The target is the protein component of ribonuclease P, the enzyme that matures the 5′ ends of transfer RNAs, from a bacterium of the Parcubacteria group. The site spans a helix bearing aromatic side chains, the neighbouring strands and a lysine-rich loop. The binder is a helical minibinder of 76 residues.

Target sequence: MLKKTERLNRAAFSTYFASGKRTHGTYLTIITAPAETLLSSVVVGKKVSKKAPTRNSIKRRIYAQLETLAKKVGYTGVVIIIAKPDTAKLSRKDFQKAIEGELGRVIN

Starting binder: MTEEQKENLETLFDASWEFGEEYIEIFKKKHGLTEDEVDKIFRKKFQEIVAEFEDLGPEDYKEIFEEMGNLYEALA

Structure prediction before any mutation:
């Protein structure tokens, strides 16, 4: 059953941040590693927005798009998603398309 | 330092902050500081930790991250 995404804890984050495979895009850097379930973390830093509610909104949207795509293809693994500053410049519609495209490069 | 190393360190700081946010709020209230003042304090401490590492390999990021987390807990 691969329907839900579990969040990485602190120890797991540091391990996979150090050792995972990096894929670089315009809006995201995505770090992946093998795992039996979907384990994820989304990092949206202050360079993206100084406003915590805005950062949390971006984070929630990325998690939702990851979950949708991972369920569609039956993906398992560690996925750390790092938002680059330019993500804040996207409209909501352009955001959805850009994130879907970049996630699709690694979640397949 | 390469541009990728700078980006990794910035991400590492941001992630450490998110995981340590509960402790950081305690520190902030304890000292009557604004969010910006707390950010400057912990960014300086982060830079001091990073300065102890001559080359930044993958295991160094893990150690730096763990030291920041421990610092948040200690100062809370």
């Amino acid at each position: 059953m691969l329907k839900k995404t579990e969040r990485l804890n602190r120890a797991a984050f540091s391990t996979y941040f150090a050792s995972g495979k990096r894929t670089h895009g315009t809006y995201l850097t995505i770090i992946t590693a093998p795992a039996e379930t979907l384990l994820s973390s989304v990092v949206v830093g202050k360079k993206v927005s100084k406003k915590a509610p805005t950062r949390n909104s971006i984070k929630r949207r990325i998690y939702a798009q990851l979950e949708t795509l991972a369920k569609k293809v039956g993906y398992t693994g560690v996925v750390i998603i790092i938002a680059k500053p330019d993500t804040a410049k996207l409209s909501r519609k352009d955001f959805q398309k850009a994130i879907e495209g970049e996630l699709g490069r690694v979640i397949n | 330092m390469t541009e990728e190393q700078k980006e990794n360190l910035e991400t590492l700081f941001d992630a450490s902050w998110e995981f340590g946010e509960e402790y950081i709020e305690i520190f902030k209230k304890k000292h009557g500081l604004t969010e910006d003042e707390v950010d400057k304090i912990f960014r300086k401490k982060f830079q001091e930790i990073v300065a102890e590492f001559e080359d930044l390999g993958p295991e160094d990021y893990k150690e730096i991250f763990e030291e920041m987390g421990n610092l948040y807990e200690a100062l809370a």

All structures and effects on binding described here are computational predictions, not measurements.

At the start, the binder's first helix lies across the target's Phe13, Phe17 and Val43, and its third helix meets the target from Arg10 to Ala18. Binder Glu18 pairs with target Lys59, while binder Glu35 and Asp39, on the second helix, pair with target Lys46.

The first step combines N8W and F19I, and predicted binding strength is far lower than for the starting design, which remains the running best. In the first helix, Asn8 touches target Phe17 and hydrogen-bonds to target Arg22, while Phe19 rests against the target's Asn9, Arg10 and Phe13. The variant cannot be placed reliably, so its contacts offer no explanation.

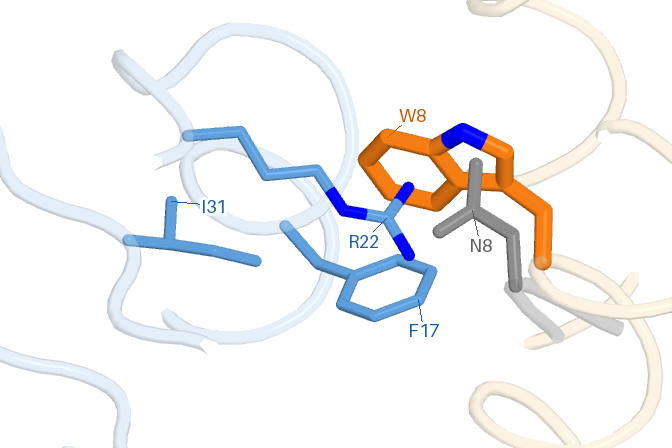
N8W near target Phe17, Arg22 and Ile31, with the old side chain gray, the new one orange and target residues blue. Dashes in these pictures mark polar contacts in a single prediction; only those that persist from model to model count as bonds in the text.

The paired E4Q and N8H changes are predicted to hurt binding and are dropped. Binder Glu4 only grazes target Arg22 and His24, and Gln4 makes no lasting contact. His8 lies against target Phe17 and Arg22 but lacks the asparagine's hydrogen bond, a loss that may outweigh new polar contacts elsewhere.

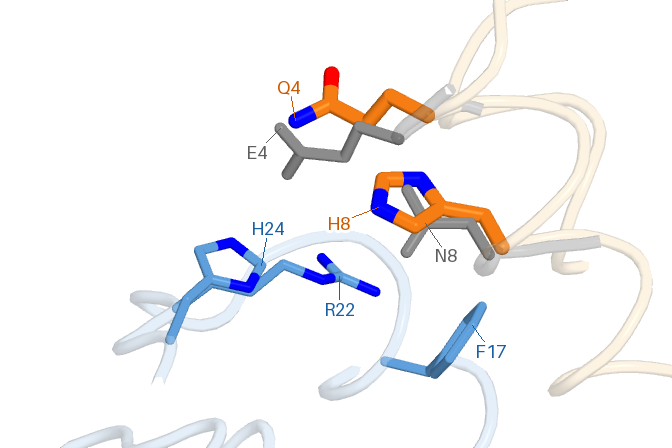
N8H and E4Q with target Phe17, Arg22 and His24.

E18W, Y61H and E73Q, applied together, yield a looser binder in the model and are not kept. Trp18 touches target Lys59 but cannot replace the glutamate's salt bridge. In the third helix, His61 scarcely reaches target Phe17, which the tyrosine contacts well, and position 73 stays off the interface. Binder Asn8 also loses its hydrogen bond, leaving several possible causes.

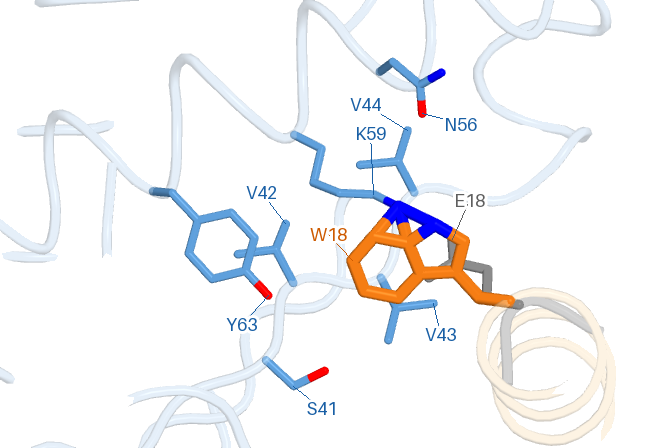
E18W with target Ser41 to Val44, Asn56, Lys59 and Tyr63.

Binding strength for the E18Q variant is predicted to be higher, making it the running best. In place of the salt bridge, Gln18 hydrogen-bonds to target Lys59 and to the backbone of target Val42 and Val44, and both it and binder Ala15 now contact target Val43. An amide can donate as well as accept hydrogen bonds, which probably suits this stretch of backbone better than a carboxylate does.

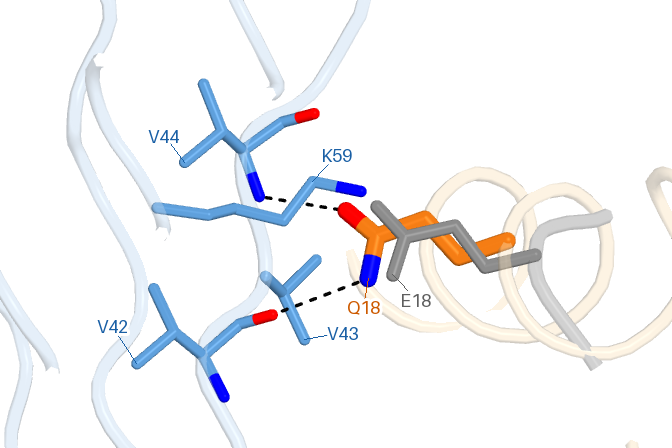
E18Q with target Val42, Val43, Val44 and Lys59.

The D14T change is neutral for predicted binding and is not adopted. Thr14, in the first helix, keeps the aspartate's contact with target Gly45 and adds target Val43. However, binder Ala15 and Gln18 both lose touch with that valine, so gains and losses may cancel.

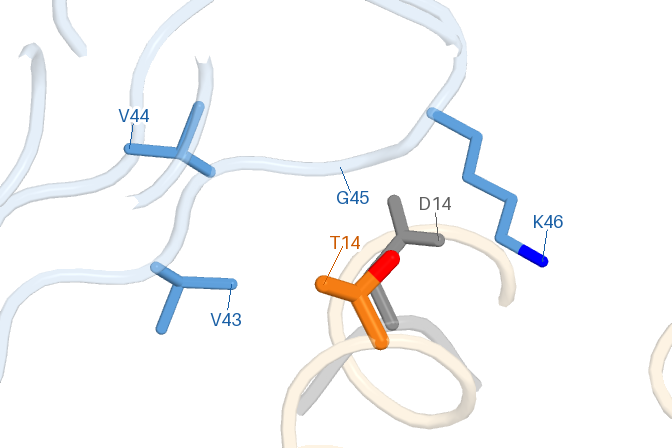
D14T with target Val43, Val44, Gly45 and Lys46.

E35D yields a binder computed to be equivalent to the running best, which stands. The shorter side chain gives up the salt bridge to target Lys46. That pairing therefore appears dispensable, perhaps because binder Asp39 engages the same lysine.

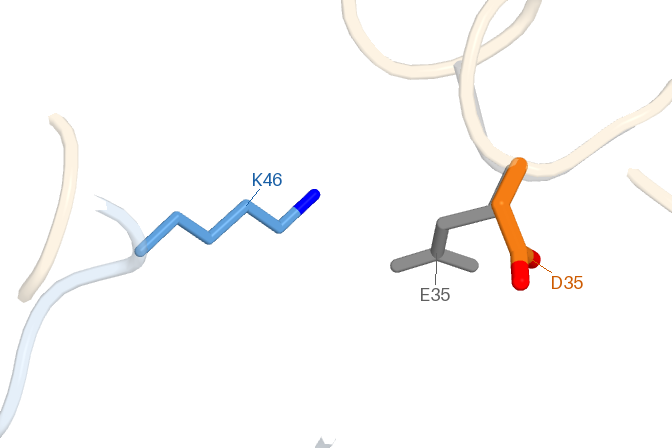
E35D with target Lys46.

For the variant carrying K62I, E67L and G69T, predicted binding strength is higher, and all three third-helix mutations are carried forward. Where Lys62 meets only target Ser14, the branched, nonpolar Ile62 also covers target Thr15 and Ala18. Thr69 rests against target Arg10, which the glycine hardly reaches, while position 67 stays clear of the target. Broader coverage of the target helix is a plausible cause, though no mutation is tested alone.

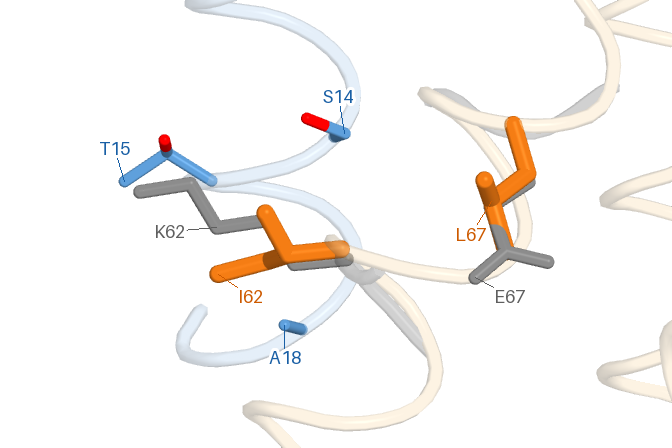
K62I and E67L, with target Ser14, Thr15 and Ala18.

The I41V and Q47K changes are together neutral for modelled binding and are left behind. Both lie in the binder's second helix, and neither position engages the target persistently before or after.

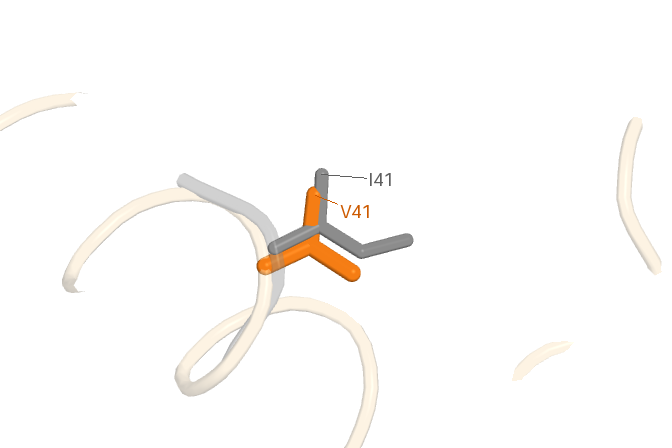
I41V, with no target residue near enough to be drawn.

Applying E35W, P58I and F65W yields a much looser binder by prediction, so the running best holds. Trp35 forfeits the salt bridge to target Lys46, although E35D suggests that this alone costs little. Ile58 keeps the proline's contact with target Ala18. Trp65 retains the phenylalanine's contacts with target Arg10, Phe13 and Ser14 and adds a hydrogen bond to the Arg10 backbone. Yet binder Gln18, Tyr61 and Ile62 each lose a contact, hinting that the bulkier residues disturb the overall fit.

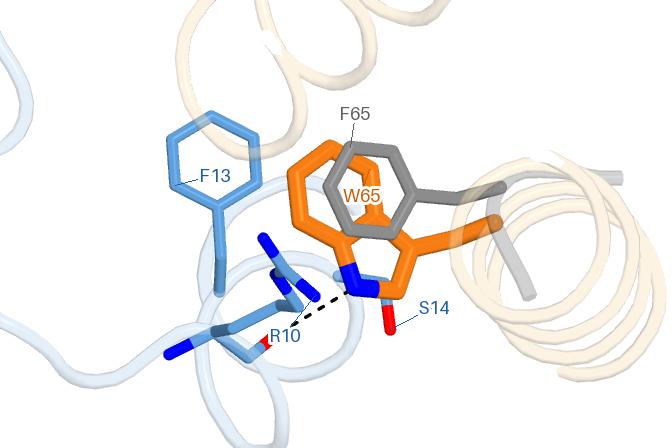
F65W with target Arg10, Phe13 and Ser14.

With Q18E, I62K and T69G, which restore the starting residues, computed binding strength is far lower, and the variant is discarded. Glu18 regains its salt bridge to target Lys59 but loses the backbone hydrogen bonds. Lys62 retreats to target Ser14 alone, and Gly69 only brushes target Arg10. Since Leu67 remains, it seems unable to sustain the earlier gains by itself.

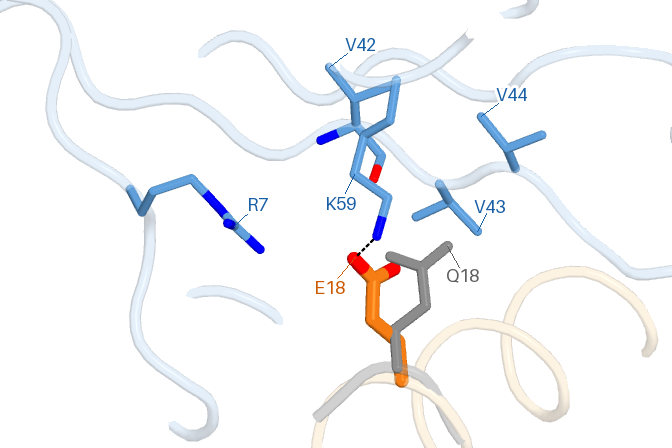
Q18E with target Arg7, Val42, Val43, Val44 and Lys59.

The F65R change is predicted to hurt binding severely and is rejected. Arg65 hydrogen-bonds to target Ser14, but it loses the ring's contact with target Phe13 and sets a positive charge beside target Arg10. Binder Ile62 also parts from target Thr15. Lost aromatic packing and charge repulsion are the likely reasons.

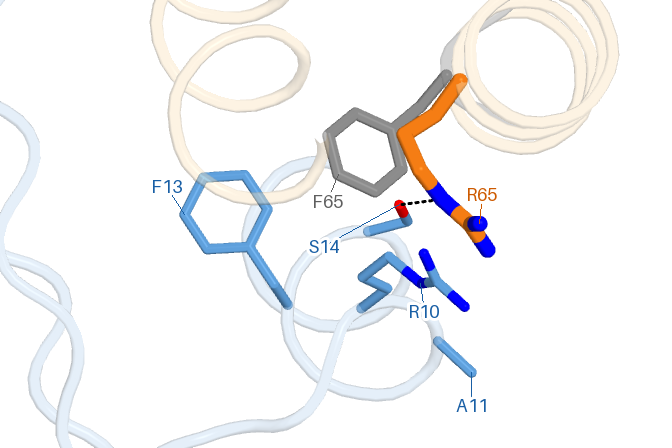
F65R with target Arg10, Ala11, Phe13 and Ser14.

D60A and E63K together yield a binder predicted to be tighter, which becomes the running best. Neither third-helix position holds a contact with the target before or after, but binder Thr69 gains a hydrogen bond to target Arg10. Removing these acidic side chains may subtly reposition the helix, though the contacts do not establish this.

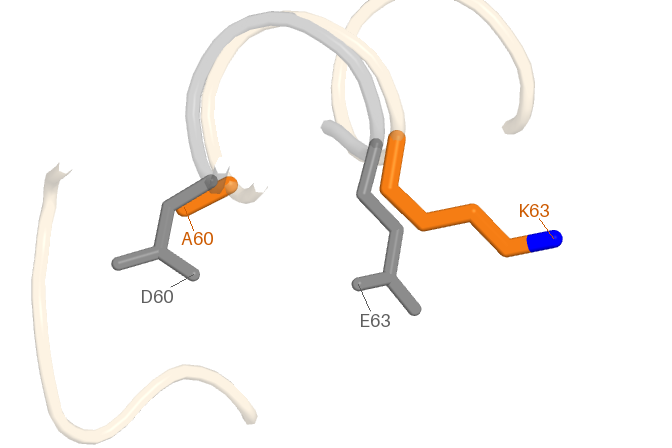
D60A and E63K, with no target residue close enough to show.

Binding strength for the N8F and F19W variant is expected to be lower, and it is set aside. Phe8 touches target Phe17, Ala18 and Arg22 but cannot make the asparagine's hydrogen bond. Trp19 meets the same target residues as Phe19. Meanwhile, binder Tyr61 leaves target Phe17 and binder Ile62 leaves target Ser14, so the larger rings may displace the third helix.

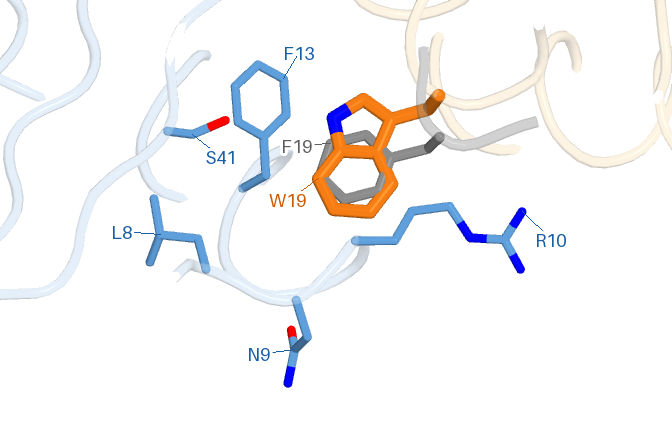
F19W with target Leu8, Asn9, Arg10, Phe13 and Ser41.

The T11I and D14Y changes in the first helix hurt predicted binding and are not retained. Ile11 touches target Phe17 and Ile82 just as the threonine does, and Tyr14 extends from target Gly45 to Lys46. Binder Tyr61 again loses target Phe17. The contacts do not clearly explain the decline, though removing an acid beside a lysine-rich loop may contribute.

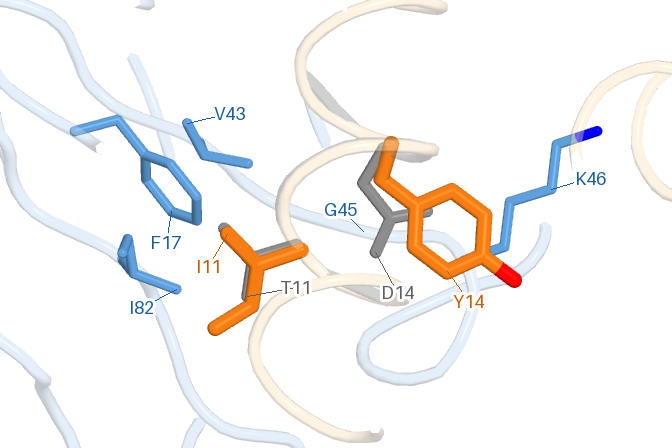
T11I and D14Y with target Phe17, Val43, Gly45, Lys46 and Ile82.

E48G yields a binder level with the running best in the model and is not taken up. This second-helix position has no sustained target contact as either residue. Binder Tyr61 loses target Phe17 here too, suggesting that this loss alone does not account for the earlier declines.

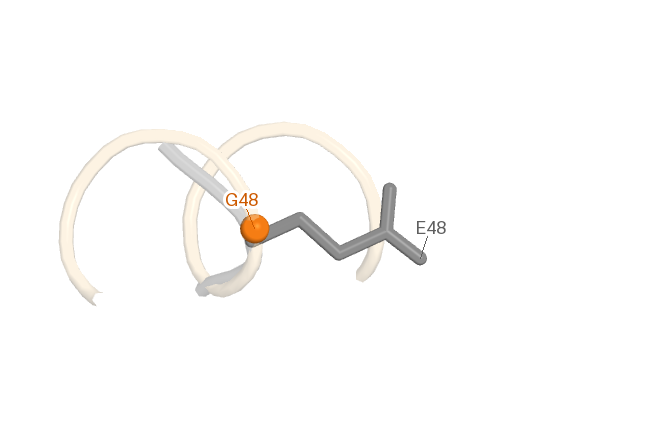
E48G, with no target residue within drawing range.

For A15K combined with F19I, predicted binding strength is far lower, and the running best is unchanged. No reliable bound arrangement emerges. Binder Ala15 sits against target Phe13 and Val43, where a long, charged lysine would probably fit poorly. However, F19I also features in the first step, which ends the same way, so losing that ring is another candidate.

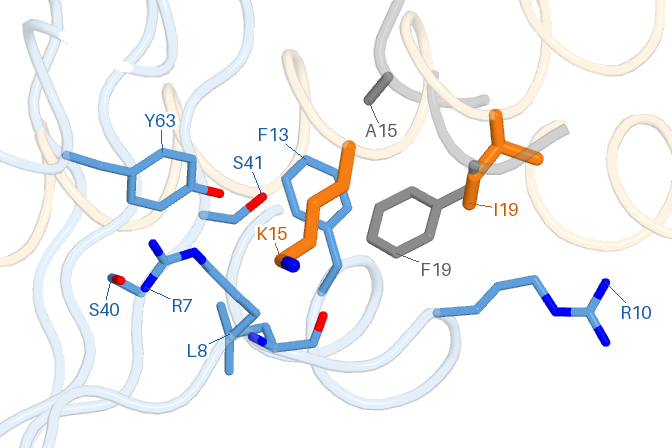
F19I and A15K laid onto the earlier design's pose, with target Arg7, Leu8, Arg10, Phe13, Ser40, Ser41 and Tyr63.

The E10W and Q18F changes are computed to hurt binding greatly and are dropped. Trp10, in the first helix, contacts target Lys47 as the glutamate does, but without a complementary charge. Phe18 touches only target Lys59, losing Val43 and the backbone hydrogen bonds, and binder Thr69 loses its hydrogen bond to target Arg10. The missing amide is a likely cause, though it is not isolated.

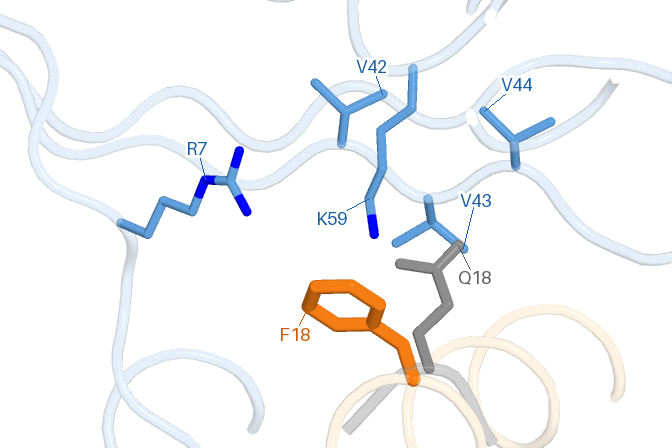
Q18F with target Arg7, Val42, Val43, Val44 and Lys59.

The best design overall carries E18Q, D60A, K62I, E63K, E67L and G69T. Its interface is modelled with confidence, and it is predicted to bind far better than the starting design.

Final binder: MTEEQKENLETLFDASWQFGEEYIEIFKKKHGLTEDEVDKIFRKKFQEIVAEFEDLGPEAYIKIFELMTNLYEALA

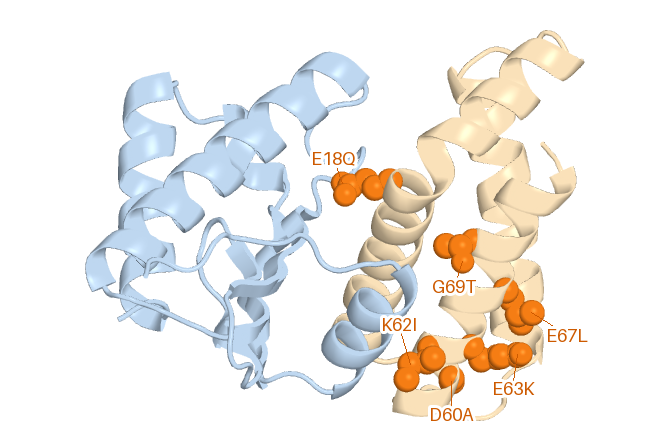
The final complex, with the target pale blue, the binder pale orange and the side chains that differ from the start as orange spheres.

The predictions favor a binder whose first and third helices carry the interface. The clearest preferences are glutamine at binder position 18, bonding to the backbone of target Val42 and Val44, and phenylalanine at 65, against target Arg10, Phe13 and Ser14. Evidence from combined mutations also supports Ile62 and Thr69 along the target helix, Asn8 bonding to target Arg22, and a small Ala15 and aromatic Phe19 beside target Phe13. Ala60 and Lys63 appear to help indirectly as a pair, whereas the Glu35 salt bridge seems optional and binder positions 41, 47 and 48 tolerate the substitutions tried.

The predictions disfavor a positive charge at binder position 65, an acid at 18, and the variants that put aromatic rings at 8 or 18 or isoleucine at 19. Every variant introducing a tryptophan also fares worse, although always alongside other mutations. On this evidence, the target favors closely fitting side chains and well-placed hydrogen bonds over added bulk.